# A nanobody against an actinomycete anti-sigma factor

A tryptophan, flanked by a tyrosine and an aspartate, marks the site on this anti-sigma factor from Actinomycetes where a nanobody places its CDR3 loop. Nothing here comes from experiment: the structures and the effects on binding are all computed predictions.

Target sequence: MTEHSPAPADIQVVRIDELPTFEVTPGITGRLLPATDLIRAWAYDFAPGTRWPTTDHHVLEERYYVASGEIDDNGTTYPAGTYVVFSPGTSHRPGSTAGGRMIGLSDARDPGEPVTG

Starting nanobody: QVQLVESGGGLVQPGGSLRLSCVASGFTYSPGVRIVMGWFRQAPGKEREGLSLINLDPIGTTSYSDSVKGRFTISRDNAKNTVYLQMNSLKPEDTAVYYCVAFRPVGMISYSYWGQGTQVTVSS

Residues are numbered sequentially along each chain, without an antibody numbering scheme. Every replacement is in the nanobody, and each design is compared with the parent sequence, the best one up to that point.

## CDR3 and the aromatic strands

What happens with Pro105→Leu/Met108→Asn, both in CDR3? The design scores far below the parent sequence. Pro105 originally rests on target Phe22 and Val24, while Met108 lies in a pocket lined by target Tyr44, Trp52, Asp56, His92, Pro94 and Met102. The variant cannot be placed reliably, so its contacts are unknown, and this pair alone cannot tell us which replacement is responsible.

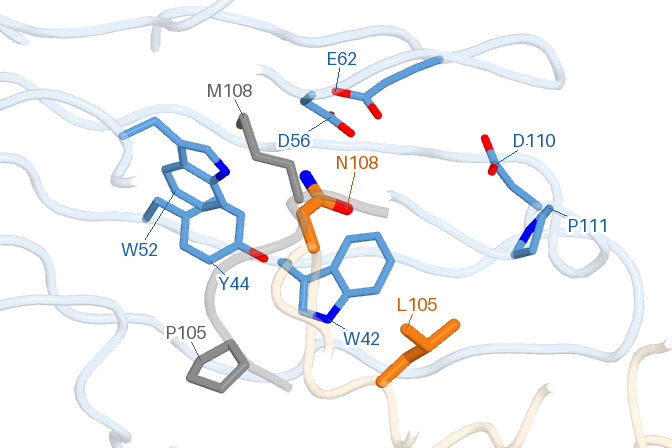
Pro105→Leu/Met108→Asn near target Trp42, Tyr44, Trp52 and Asp56, with old side chains in gray, new ones in orange and target residues in blue. Dashes in these pictures mark polar contacts in a single prediction; the description keeps to bonds found in a majority of the models.

How about Arg104→Phe/Pro105→Thr, in the same loop? The predicted effect is strongly negative, and no dependable complex emerges. In the parent sequence, Arg104 forms a salt bridge with target Glu113 and leans on Val115. Phenylalanine cannot supply that charge, and threonine removes proline's constraint on the backbone, so either could contribute.

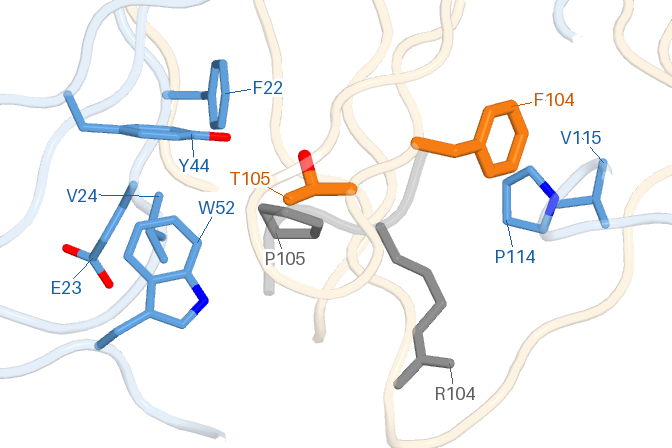
Arg104→Phe/Pro105→Thr beside target Phe22, Val24 and Val115.

## Around the target's Phe22 strand

What follows from Phe27→Tyr/Leu53→Lys, in CDR1 and CDR2 respectively? This design is far inferior by the score, and its position on the target is uncertain. Phe27 normally touches target Val115 and Thr116, and Leu53 covers target Pro20, Thr21 and Phe22. A charge on that largely nonpolar patch may be costly, though the tyrosine's share is unknown.

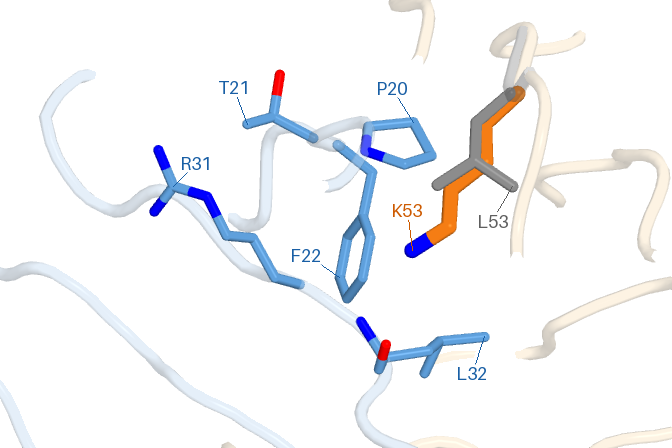
Leu53→Lys, laid onto the parent sequence's pose, near target Pro20, Thr21 and Phe22.

And Pro105→Leu on its own? It scores above the parent sequence and is carried forward. The nanobody shifts, and residue 105 keeps target Val24 while trading Phe22 for Trp52. Nanobody Asn55 gains a hydrogen bond to the backbone of target Glu23. Nanobody Arg34 and Trp114 settle against target Val24 and Ser5 respectively, although Tyr113 leaves target Pro114. Since leucine helps alone, the earlier loss with this leucine points to Met108→Asn.

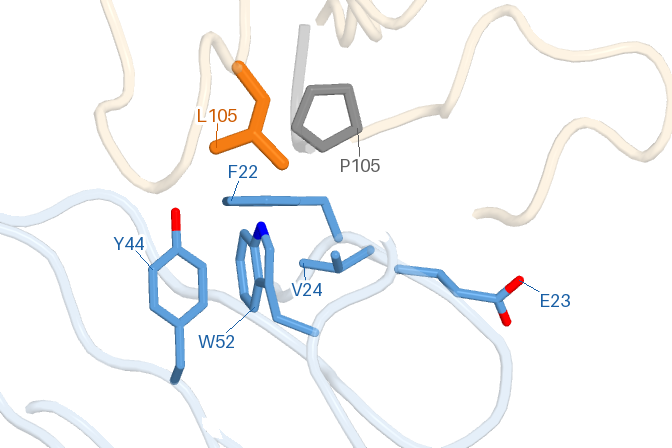
Pro105→Leu among target Phe22, Val24 and Trp52.

What should we expect of Asn55→Met/Ile109→Tyr, spanning CDR2 and CDR3? The pair is predicted to diminish binding sharply. Methionine reaches target Phe22 but gives up the hydrogen bond to the Glu23 backbone. Tyrosine retains isoleucine's contact with target Ser106 but loses Trp42. Elsewhere, nanobody Phe103 leaves target Phe22, and nanobody Arg48 gains a hydrogen bond to target Gln12. Both altered positions lose something, so the blame cannot be assigned.

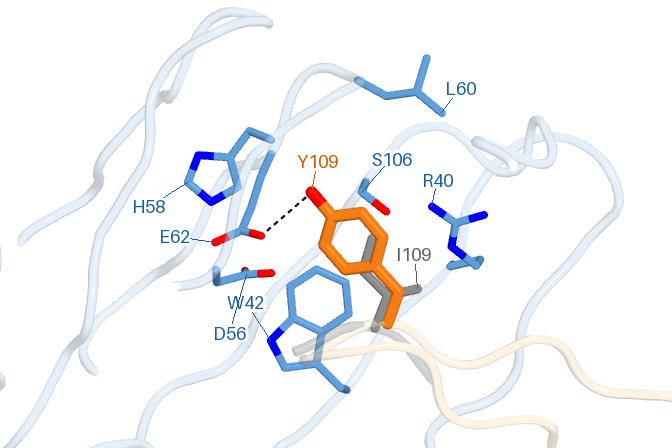
Ile109→Tyr near target Arg40, Trp42, Glu62 and Ser106.

How does Leu53→Tyr in CDR2 fare? It scores far below the parent sequence. Tyrosine meets the same target residues as leucine, Pro20, Thr21 and Phe22, so the contacts do not explain the drop. Perhaps this patch prefers a compact aliphatic side chain.

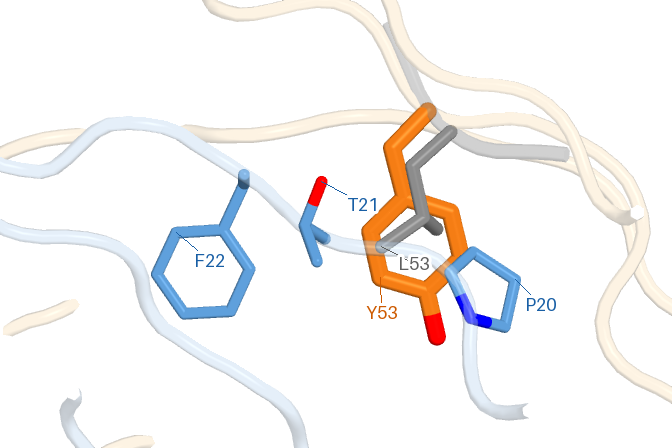
Leu53→Tyr against target Pro20, Thr21 and Phe22.

## CDR1 and the flanks of CDR3

What does Val36→Ala/Tyr113→Pro do, with one replacement in each loop? Its predicted effect is heavily negative, leaving no trustworthy model of the complex. In the parent sequence, Val36 sits on target Phe22, while Tyr113 only grazes target Thr2. Alanine may leave a gap, or proline may distort the base of CDR3.

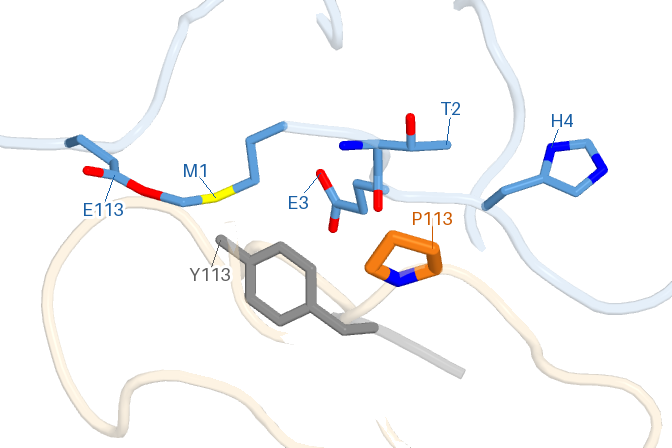
Tyr113→Pro, superimposed on the parent sequence's pose, near target Thr2, Glu3 and His4.

Where does Leu105→Ile/Ser112→Gln, within CDR3, land? It is superior by the score and becomes the parent sequence. Isoleucine contacts target Phe22 in place of Val24 and Trp52. Where serine hydrogen-bonds to target Glu3, glutamine holds Glu3 through its own backbone, lies against target Leu32 and Ala35, and hydrogen-bonds to the Leu33 backbone.

Nanobody Val101 also gains target Leu32, Met108 gains target Trp42, and Tyr111 bonds to the backbone of target Gly112. Glutamine's longer reach plausibly helps, but the credit belongs to the pair.

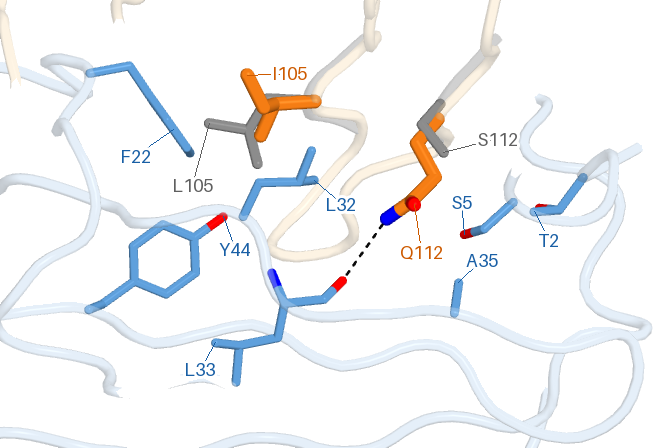
Leu105→Ile/Ser112→Gln with target Phe22, Leu32, Leu33 and Ala35.

Does Ser110→Ala, removing a hydroxyl from CDR3, make a difference? The predicted effect is negative. Serine only brushes target Phe22, Leu32, Arg40, Trp42 and Tyr44, and alanine no longer reaches Phe22 or Tyr44. Nanobody Thr61, Val101 and Ile109 also lose target Glu23, Leu32 and Arg40 respectively, suggesting that serine helps position other residues.

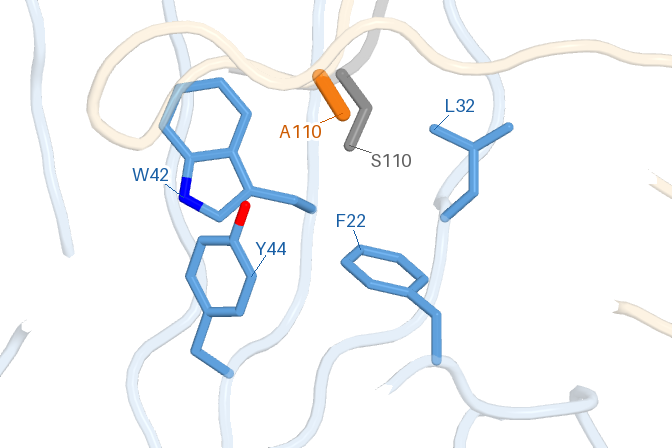
Ser110→Ala near target Phe22, Leu32, Trp42 and Tyr44.

What comes of Arg34→Ile in CDR1? It is predicted to boost binding, and the parent sequence takes it on. Arginine touches target Val24 and hydrogen-bonds to its backbone, whereas isoleucine keeps only the packing. Nanobody Asn55 now also rests against target Glu23, and Val106 against target Glu113. A branched hydrocarbon may suit the valine well enough to outweigh the lost bond.

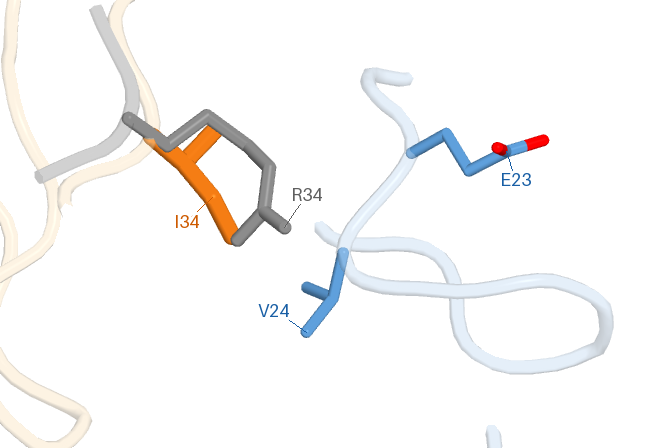
Arg34→Ile beside target Glu23 and Val24.

## The target's C-terminal loop

How does Tyr111→Gln in CDR3 compare? It scores below the parent sequence. Tyrosine lies against target Arg40, Pro111 and Gly112, with hydrogen bonds to the Asp110 side chain and the backbones of Asp110 and Gly112. Glutamine offers just a bond to the target's Pro111 backbone. A new backbone hydrogen bond from nanobody Met108 to target Asp56 apparently cannot make up for the missing ring and hydroxyl.

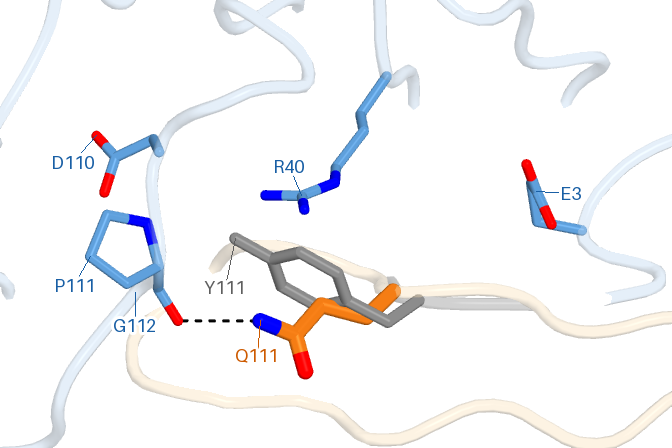
Tyr111→Gln with target Arg40, Asp110, Pro111 and Gly112.

## The Trp52 pocket and its surroundings

What if the tip of CDR3 carries Met108→Arg? The design is far inferior by the score. Methionine contacts target Trp42, Tyr44, Trp52, Asp56, Pro94 and Met102. Arginine adds salt bridges to target Asp56 and Glu62 and hydrogen bonds to His58 and His92, but loses Pro94 and Met102. Nanobody Gly107 also loses its backbone bond to target Trp52. The new polar pairings probably fail to repay the lost packing and the cost of taking a charge out of water.

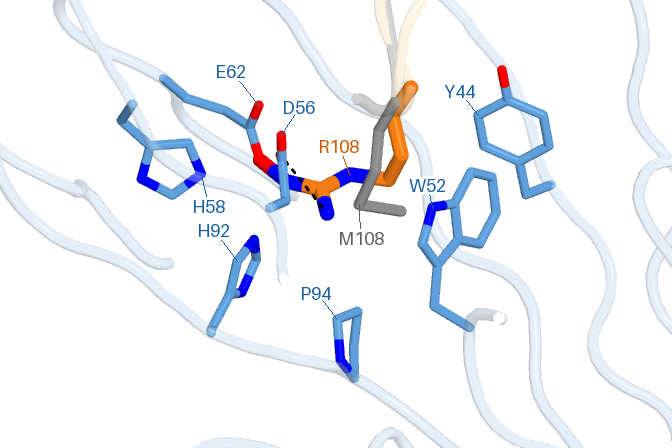
Met108→Arg among target Trp52, Asp56, His58, Glu62 and His92.

How does the pocket receive a ring, as in Met108→Tyr? The predicted effect is strongly negative. Tyrosine touches target Trp42, Asp56 and Glu62, giving up Tyr44, Trp52, Pro94 and Met102. Nanobody Val106 and Tyr111 lose contacts with the target's C-terminal loop too. A rigid ring seems unable to follow the pocket as flexible methionine does.

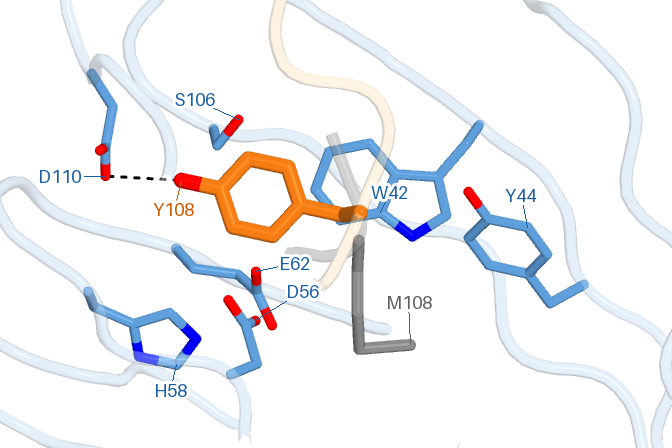
Met108→Tyr near target Trp42, Tyr44, Asp56 and Glu62.

And what of Met108→Pro? It scores far below the parent sequence. Proline retains the target's aromatic residues, Asp56 and the backbone bond to Tyr44, but falls short of Pro94 and Met102. Nanobody Gln112 also loses target Glu3 and Ala35. Arginine, tyrosine and proline all miss Pro94 and Met102, which suggests that reaching this nonpolar surface matters.

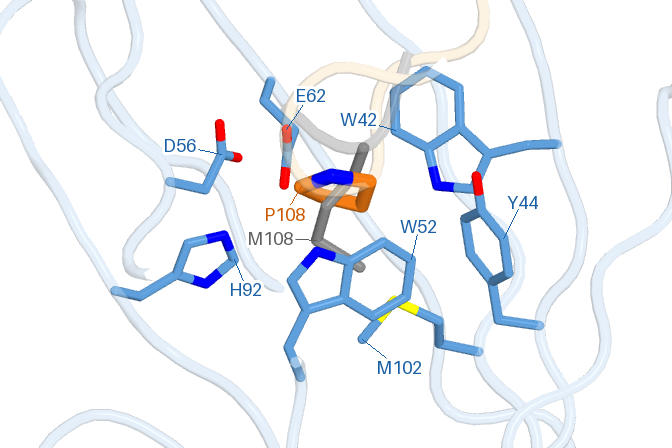
Met108→Pro among target Trp42, Tyr44, Trp52 and Met102.

What results from Ile105→Lys/Gln112→Ser, on either side of the CDR3 tip? The pair is predicted to diminish binding greatly, and no reliable placement is found. It removes the isoleucine on target Phe22 and the glutamine that reaches target Leu32, Leu33 and Ala35. Earlier parent sequences tolerate Ser112, so lysine is the likelier cause, though it is not tested alone.

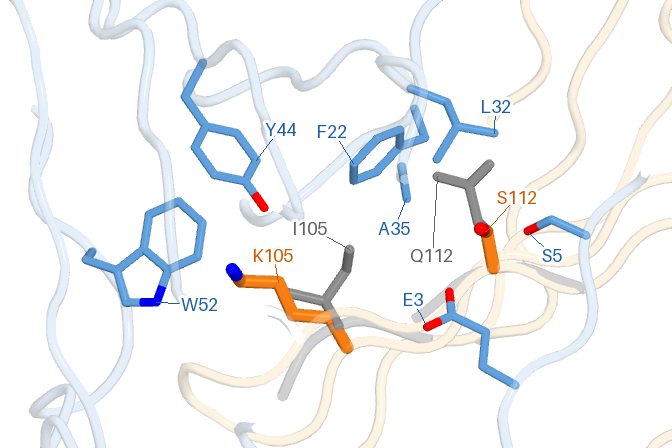
Ile105→Lys/Gln112→Ser, overlaid on the parent sequence's pose, near target Glu3, Phe22, Leu32 and Ala35.

## The whole interface

The best design overall carries Arg34→Ile/Pro105→Ile/Ser112→Gln. It scores far above the starting nanobody, and its interface is modelled with confidence.

Its sequence: QVQLVESGGGLVQPGGSLRLSCVASGFTYSPGVIIVMGWFRQAPGKEREGLSLINLDPIGTTSYSDSVKGRFTISRDNAKNTVYLQMNSLKPEDTAVYYCVAFRIVGMISYQYWGQGTQVTVSS

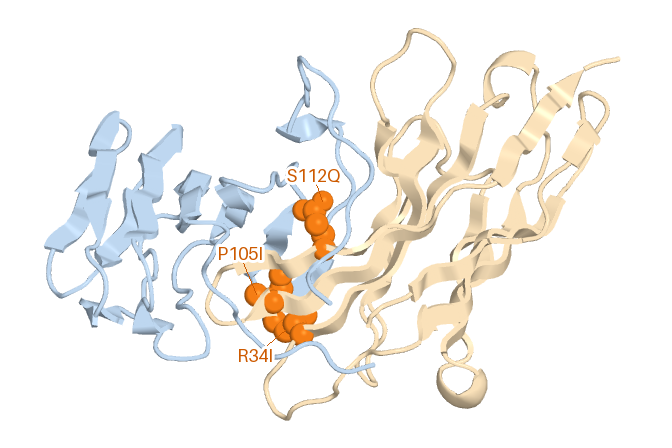
The final complex, with the target in pale blue, the nanobody in pale orange and the side chains that differ from the start as orange spheres.

So what does this target want from a binder? The predictions favor a long, flexible, uncharged methionine at nanobody position 108, reaching past the target's aromatic residues to Pro94 and Met102. Along the target stretch from Pro20 to Val24, they favor the nanobody's aliphatic Ile34, Val36, Leu53 and Ile105, with Asn55 supplying a hydrogen bond. Farther along CDR3, they favor a small hydroxyl at 110, tyrosine at 111 against the target's C-terminal loop, and glutamine at 112 beside target Leu32. Support for Val36, Asn55, Ile105 and Gln112 comes only from paired replacements.

The predictions disfavor charged, polar, aromatic or short substitutes for Met108, tyrosine at 53, and probably lysine near target Phe22. Extra salt bridges and hydrogen bonds appear to be a poor trade here when they cost well-fitted nonpolar contact.